# Substitutions in an antibody Fv modelled against a PC4 domain protein

Target sequence: MSQENKLVAEIQKNDLEVVRVSLTEYKGKDYFDIRLYYREDGDWRPTKKGLTLAIGLLPELKKAIQALDKALTQQQKKEL

Starting Fv sequence: VH: EVQLLESGGGLVQPGGSLRLSCAASGFTFSDYPMSWVRQAPGKGLEWVSAIITDPEHTYYADSVKGRFTISRDNSKNTLYLQMNSLRAEDTAVYYCVKIHDSYNPSSEEGEESWGRGTTVTVSS VL: QSVLTQPPSVSEAPGQRVTIACSGSSSNIGKESVSWYQQLPGKAPTLLIYYNNKRHSGVSDRFSGSKSGTSASLAISGLQSEDEADYYCAAFDIRRNSLVFGGGTKVTVL

Predicted complex (target, then binder):
């Protein structure tokens, strides 16, 4: 019995597209997915633009995002 | 700077056809969703159609479904609107729109921009 | 009739604050982000506010947006003569599978 993606977060990209962060399972292993979705007839459909990683890589991704935040210049921080 | 220049408007009889073009410059055209919005004389704004790039997918207001076709030619940086079976209620200024998009290596590229519009008049 | 409802006009004296209401439903404002547009006389519209309350590039902080339930509001503080324009709210409507606009509100500076 396969699990459907569990939507965790959604970031609006524009009127027609969103980025979704999801939890998923495949062949007994847990993953997270970050992917672009587009609207189709009242629903959201995944695109090929995305990344699926094993859940064990989440700590490394958190470190990478913290490093990204520290790398922002003062001008770039104004966009936050 | 982003520039959008619409053309192809004019006077046409009911049942006729027109093709609108929108020449785009100042941004990476193929990366951005685009749309058409119209405004009848003395009236408010009406969304008409939109297109995204990957996958290429099109969207239409109910009032134009089956009659209008949006398309893009990324090699020419041009957005199109083919309008068939035109009706009096299609009379409007048609605006080409680069939709605001958070995907943007620079803030100017991601900003929403509107052309100055091209006028379509459908009259006997 | 427009899907989103706005008052046809509002007026205030220079320097005052004006608000523009935008009423929608659970199929649009209740579930989707609200945008606000300004259209100066004889000009194409320009985006003021996106994602409910984010100002578009170059837009004065005198403009602010908010959303509650199925309604949204645009506020203009320190009203100036150059703010005389038509203002439109917009949101995607999931039942219509389309972007929808309000009917527009004419702001007059007295």
């Amino acid at each position: 019995m396969s699990q459907e993606n569990k939507l965790v977060a959604e970031i609006q990209k524009n009127d027609l597209e969103v980025v979704r962060v999801s939890l998923t399972e495949y062949k007994g292993k847990d993953y997270f997915d970050i992917r672009l979705y587009y609207r189709e007839d009242g629903d959201w459909r995944p695109t090929k633009k995305g990344l699926t990683l094993a859940i064990g890589l989440l700590p490394e991704l958190k470190k990478a995002i913290q490093a990204l935040d520290k790398a922002l210049t003062q001008q770039q921080k104004k966009e936050l | 700077e982003v520039q959008l220049l619409e053309s192809g408007g004019g006077l046409v009889q009911p049942g006729g056809s027109l093709r609108l073009s929108c020449a785009a410059s100042g941004f990476t055209f193929s990366d951005y969703p685009m749309s058409w919005v119209r405004q009848a004389p003395g009236k408010g704004l009406e969304w008409v159609s939109a297109i995204i790039t990957d996958p290429e997918h099109t969207y239409y207001a109910d009032s134009v479904k089956g009659r209008f076709t949006i398309s893009r030619d990324n090699s020419k940086n041009t957005l199109y609107l083919q309008m068939n079976s035109l009706r009096a209620e299609d009379t409007a200024v048609y605006y080409c729109v680069k939709i605001h998009d958070s995907y943007n290596p620079s803030s100017e590229e991601g900003e929403e921009s509107w052309g100055r519009g091209t006028t379509v008049t459908v009259s006997s | 009739q427009s899907v989103l409802t706005q008052p046809p006009s509002v007026s205030e004296a220079p320097g005052q604050r004006v608000t523009i209401a935008c009423s929608g439903s659970s199929s649009n404002i209740g579930k989707e982000s609200v945008s606000w547009y300004q259209q100066l006389p004889g000009k194409a519209p320009t985006l003021l506010i996106y994602y409910n309350n984010k100002r578009h590039s170059g837009v004065s902080d005198r403009f602010s947006g908010s959303k509650s339930g199925t309604s949204a509001s645009l506020a203009i503080s320190g009203l100036q003569s150059e703010d005389e324009a038509d203002y439109y709210c917009a949101a995607f409507d999931i039942r219509r599978n389309s972007l929808v606009f309000g009917g527009g509100t004419k702001v007059t500076v007295l």

The target was a transcriptional coactivator p15 (PC4) C-terminal domain-containing protein from Nitrospinae bacterium RIFCSPLOWO2_12_FULL_45_22. The site centred on target residues I11 to V19 and Y38 to G42, mostly in strands, with K49 in a loop. All structures and outcomes were computed rather than measured.

Binder residues are labelled heavy or light and numbered sequentially along each chain. Each variant was built from, and compared with, the best design so far, termed the baseline.

## Heavy Y59F

When heavy Y59F was applied, predicted binding remained about the same, and the baseline stood. In CDR-H2, the tyrosine had rested against target L16 and R39 and hydrogen-bonded to the R39 backbone. Phenylalanine kept the packing without that bond, while light F92 gained contact with target L16. The ring therefore seemed to matter more than its hydroxyl.

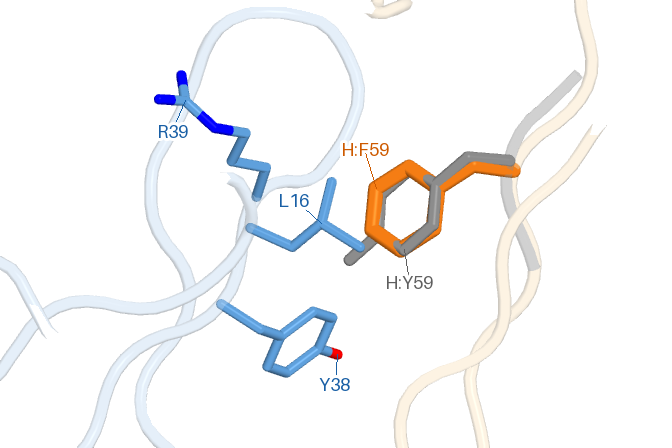
Heavy Y59F beside target L16, Y38 and R39, with the old side chain in gray, the new in orange and target residues in blue. These views use one predicted model apiece and draw its polar contacts as dashes; some don't hold up in repeat predictions, and the text doesn't count them.

## Heavy D54L

With heavy D54L, modelled engagement was essentially preserved, and the substitution was not adopted. Aspartate and leucine both lay against target K49, suggesting that this CDR-H2 contact did not require a negative charge. Elsewhere, light F92 reached target L16 and heavy D101 lost contact with target N14.

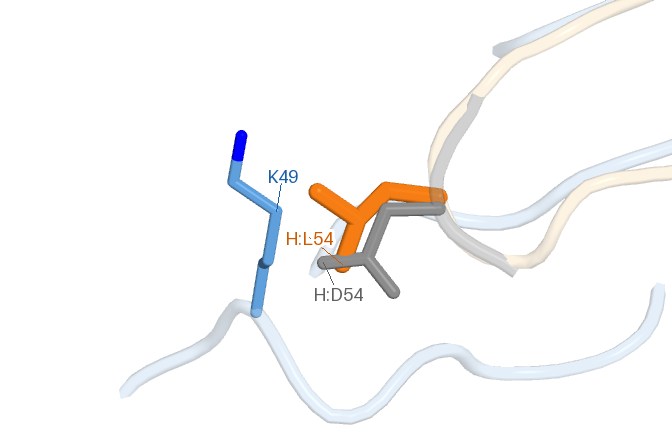
Heavy D54L beside target K49.

## Light E32K

For light E32K, predicted binding worsened, and the variant was discarded. The CDR-L1 glutamate had formed a salt bridge with target R39, whereas the lysine variant could not be placed on the target with confidence. Reversing the charge presumably turned attraction into repulsion.

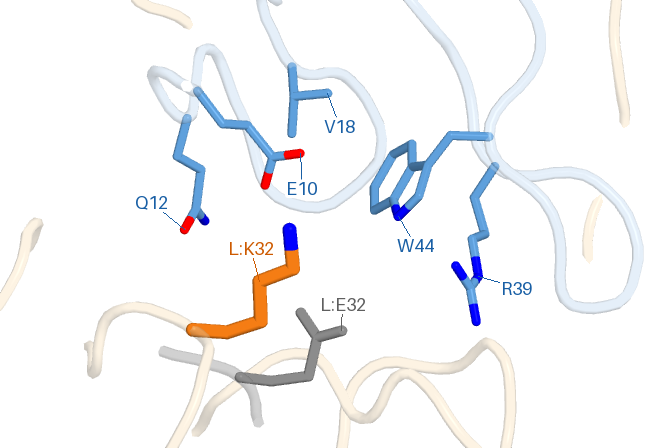
Light E32K near target Q12, R39 and W44.

## Heavy Y59T and I99V

Together, heavy Y59T and I99V lowered predicted affinity and were rejected. No reliable complex was obtained. Threonine lacked the ring that had covered target L16 and R39, and valine shortened a CDR-H3 residue that had only grazed target N14 and L16. The lost ring was the likelier cause, although the effects were not separated.

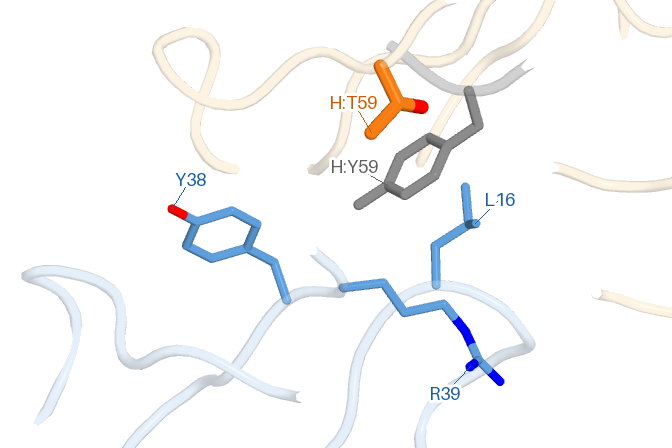
Heavy Y59T beside target L16, Y38 and R39.

## Heavy H57R and light Y51F

When heavy H57R and light Y51F were introduced, predicted binding strengthened, and the variant became the baseline. In CDR-H2, histidine had contacted target Y38 and E40; the longer arginine left E40 but both packed against and hydrogen-bonded to Y38.

In CDR-L2, phenylalanine stayed against target Q12 but gave up the tyrosine's hydrogen bonds to the Q12 and K13 backbone. Heavy S102 now bonded to those backbone segments, perhaps because the departing hydroxyl had made room. Heavy P33 also reached target N14, while heavy D54 and P55 lost their contacts. Neither substitution could be credited alone.

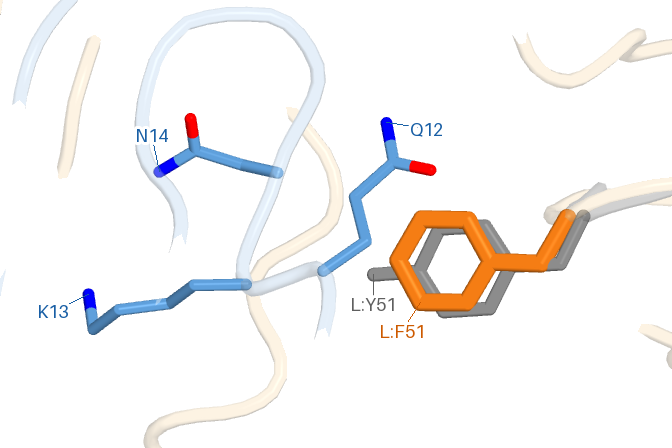
Light Y51F beside target Q12, K13 and N14.

## Heavy Y59D

With heavy Y59D, modelled engagement was severely impaired, and the baseline was retained. The tyrosine's contacts with target L16 and R39 gave way to an uncertain binding arrangement. Despite the nearby arginine, a short, charged side chain was apparently a poor replacement for a ring lying against leucine.

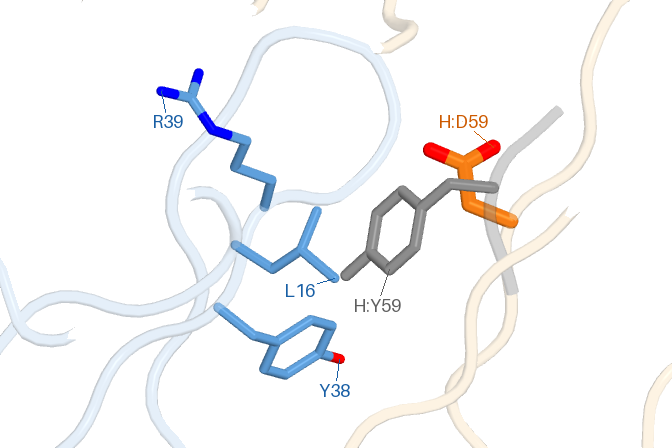
Heavy Y59D beside target L16, Y38 and R39.

## Heavy D101N

In the case of heavy D101N, predicted binding declined, and aspartate was kept. This CDR-H3 residue had formed a salt bridge with target K13 and a hydrogen bond with target N14. Asparagine merely packed against K13, and heavy S102 lost its bond to the target Q12 backbone. These losses seemed to outweigh any relief from removing a negative charge near target E17.

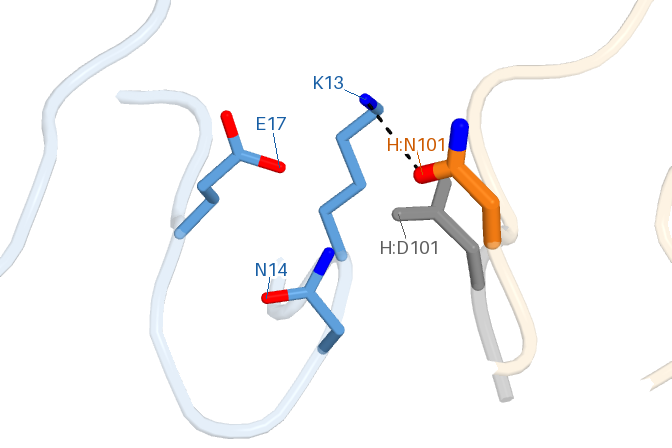
Heavy D101N beside target K13, N14 and E17.

## Light N97V

Light N97V reduced predicted affinity and was not carried forward. The CDR-L3 asparagine had only brushed target D41 and G42, whereas valine pressed against D41. A nonpolar group may have been a poor neighbour for that carboxylate, and the bond from heavy S102 to the target Q12 backbone was again lost.

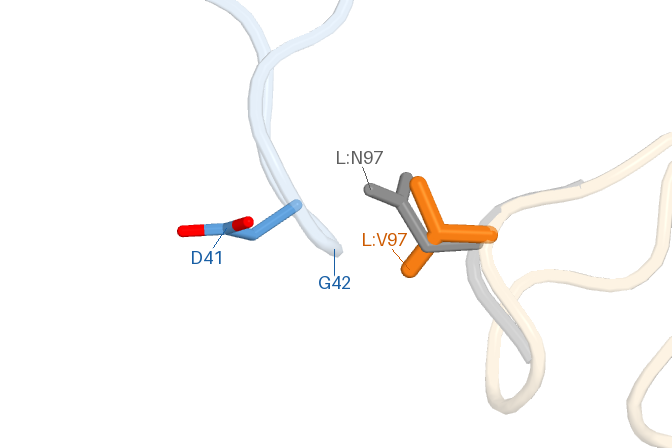
Light N97V beside target D41 and G42.

## Heavy Y59I and light F92K

When heavy Y59I and light F92K were combined, predicted binding weakened sharply, and both were discarded. The model gave no dependable placement. Both original rings had lain against target R39, with heavy Y59 also covering target L16. Removing them and putting a lysine in CDR-L3 beside the arginine could each have contributed.

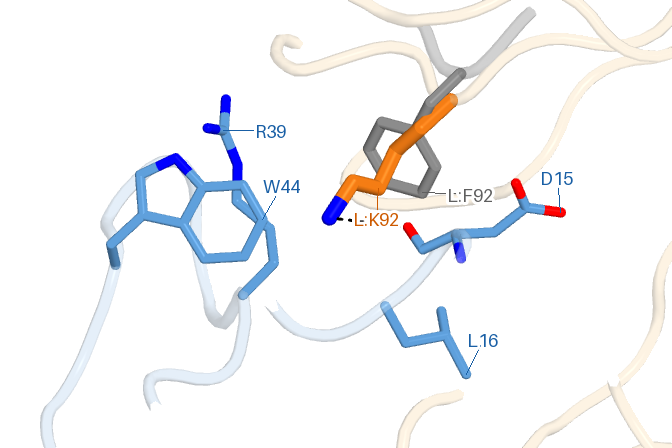
Light F92K near target D15, L16, R39 and W44.

## Heavy I52L, H100L and Y103L with light F92Y

With heavy I52L, H100L and Y103L and light F92Y, modelled engagement was enhanced, and all four entered the baseline. Heavy L52 kept the isoleucine's contacts with target L16, E17 and Y38. In CDR-H3, heavy H100 and Y103 had made only glancing contact; heavy L100 now bonded to target N14 through its backbone, and heavy L103 settled against target I11 and K13. Light Y92 extended the ring's contact from target R39 to L16.

Heavy I99 and light F51 also gained contact with target N14, while heavy D101 lost its salt bridge and hydrogen bond. Broader nonpolar packing plausibly outweighed those losses, but no substitution was tested in isolation.

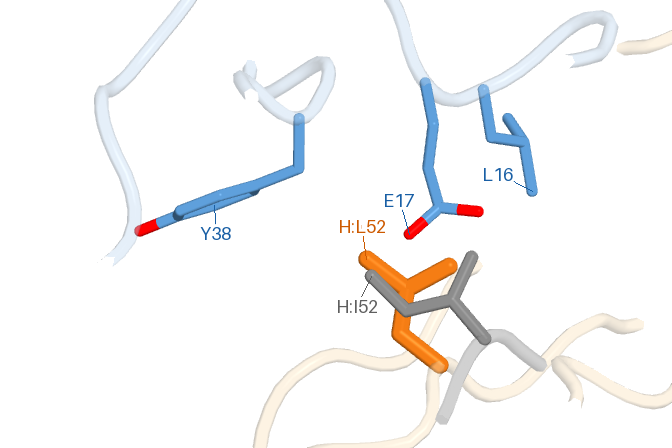
Heavy I52L beside target L16, E17 and Y38.

## Heavy L52N and L103E with light S33F and L99A

For heavy L52N and L103E with light S33F and L99A, predicted binding deteriorated greatly, and the set was rejected. No trustworthy complex emerged. The heavy substitutions put polar groups where leucines had met target L16, Y38 and I11. Light S33F removed a hydroxyl bonded to target Q12, and light L99A trimmed a side chain resting on target D15. Any of these might have been responsible.

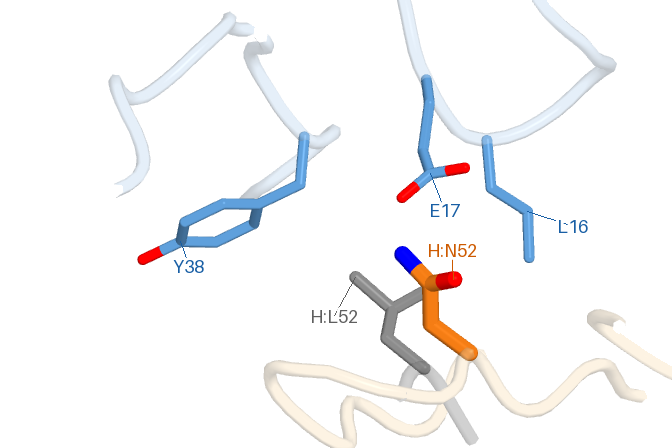
Heavy L52N beside target L16, E17 and Y38.

## Heavy E111K

Heavy E111K raised predicted affinity and became part of the baseline. Neither side chain made persistent contact with the target, and the backbone bond from heavy L100 to target N14 disappeared, so the contacts did not explain the gain. An indirect effect on the charge or shape of the acidic CDR-H3 was possible.

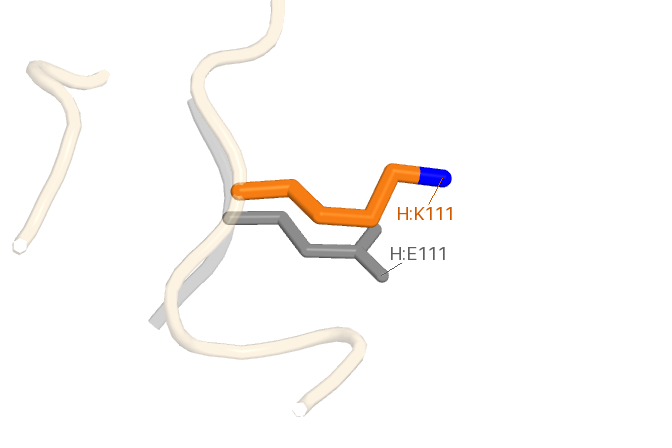
Heavy E111K, with no target residue close enough to be drawn.

## Heavy S102G

When heavy S102G was applied, predicted binding strengthened, and glycine was adopted. The serine's side-chain bonds to the target Q12 and K13 backbone were lost, but the main-chain hydrogen bond with K13 persisted. Heavy D101 regained its salt bridge with target K13, heavy L103 reached target V19, and light F51 packed against target K13. Removing the side chain may have let CDR-H3 seat more favourably along the strand.

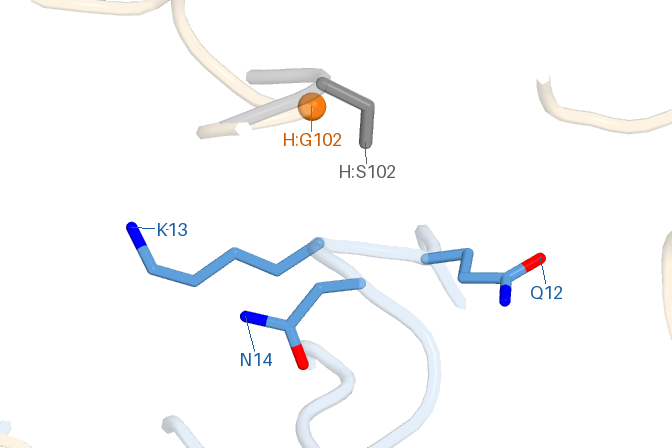
Heavy S102G beside target Q12, K13 and N14.

## Heavy Y59G and light S33N

With heavy Y59G and light S33N, modelled engagement was impaired, and the baseline stood. Glycine abandoned the contacts with target L16 and R39, while asparagine only skimmed target Q12 and D15 instead of hydrogen-bonding to Q12. The salt bridge from heavy D101 to target K13 was also lost. The result was consistent with a need for the ring, although either substitution could have contributed.

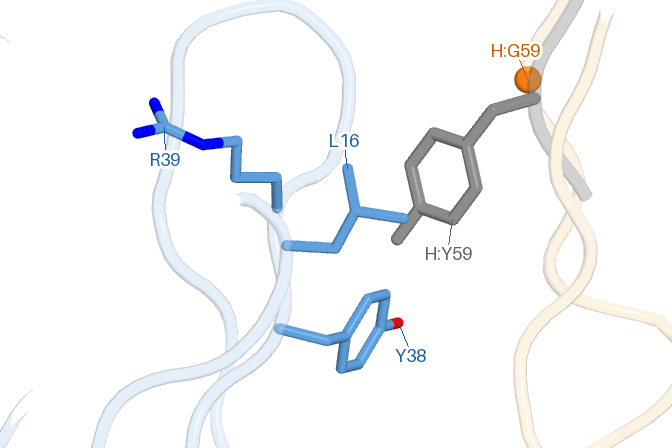
Heavy Y59G beside target L16, Y38 and R39.

## Heavy G102K

As for heavy G102K, predicted binding became far worse, and glycine was retained. Lysine kept the main-chain bond to target K13, packed against K13 and N14, and added a salt bridge with target D15. However, heavy L103 lost target V19 and light F51 lost target K13. The long side chain may have disturbed the seating that glycine allowed, at a cost its new contacts did not repay.

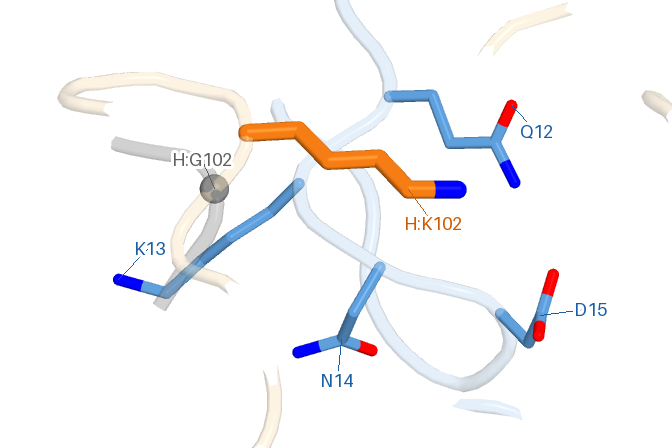
Heavy G102K beside target Q12, K13, N14 and D15.

## The final design and the preferences of the site

The best design carried heavy I52L, H57R, H100L, S102G, Y103L and E111K with light Y51F and F92Y. Its predicted binding was far better than that of the starting Fv, and its interface was modelled with confidence.

Final Fv sequence: VH: EVQLLESGGGLVQPGGSLRLSCAASGFTFSDYPMSWVRQAPGKGLEWVSAILTDPERTYYADSVKGRFTISRDNSKNTLYLQMNSLRAEDTAVYYCVKILDGLNPSSEEGKESWGRGTTVTVSS VL: QSVLTQPPSVSEAPGQRVTIACSGSSSNIGKESVSWYQQLPGKAPTLLIYFNNKRHSGVSDRFSGSKSGTSASLAISGLQSEDEADYYCAAYDIRRNSLVFGGGTKVTVL

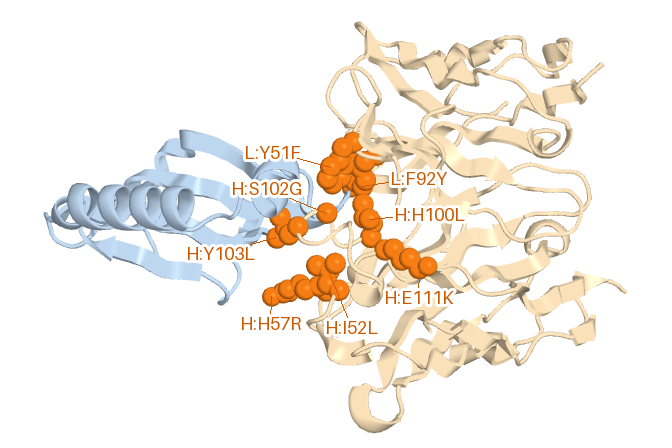
The final complex, with the target in pale blue, the binder in pale orange and side chains that differ from the start as orange spheres.

Around target L16, Y38 and R39, the predictions favoured an aromatic ring at heavy position 59, with or without its hydroxyl, and an acid at light position 32. Heavy L52, heavy R57 and light Y92 completed this patch, although each was introduced alongside other substitutions.

Along target I11 to N14, they favoured glycine at heavy position 102, pairing through its backbone with target K13, and aspartate at heavy position 101 for that lysine's charge. Nonpolar heavy L103 and light F51 and the small hydroxyl of light S33 supported this patch, on less direct evidence. Away from the interface, lysine was preferred to glutamate at heavy position 111.

The predictions argued against losing the ring at heavy position 59, placing positive charge beside target R39, neutralising heavy D101, setting valine against target D41, or crowding heavy position 102 with a long side chain, even one that formed a salt bridge.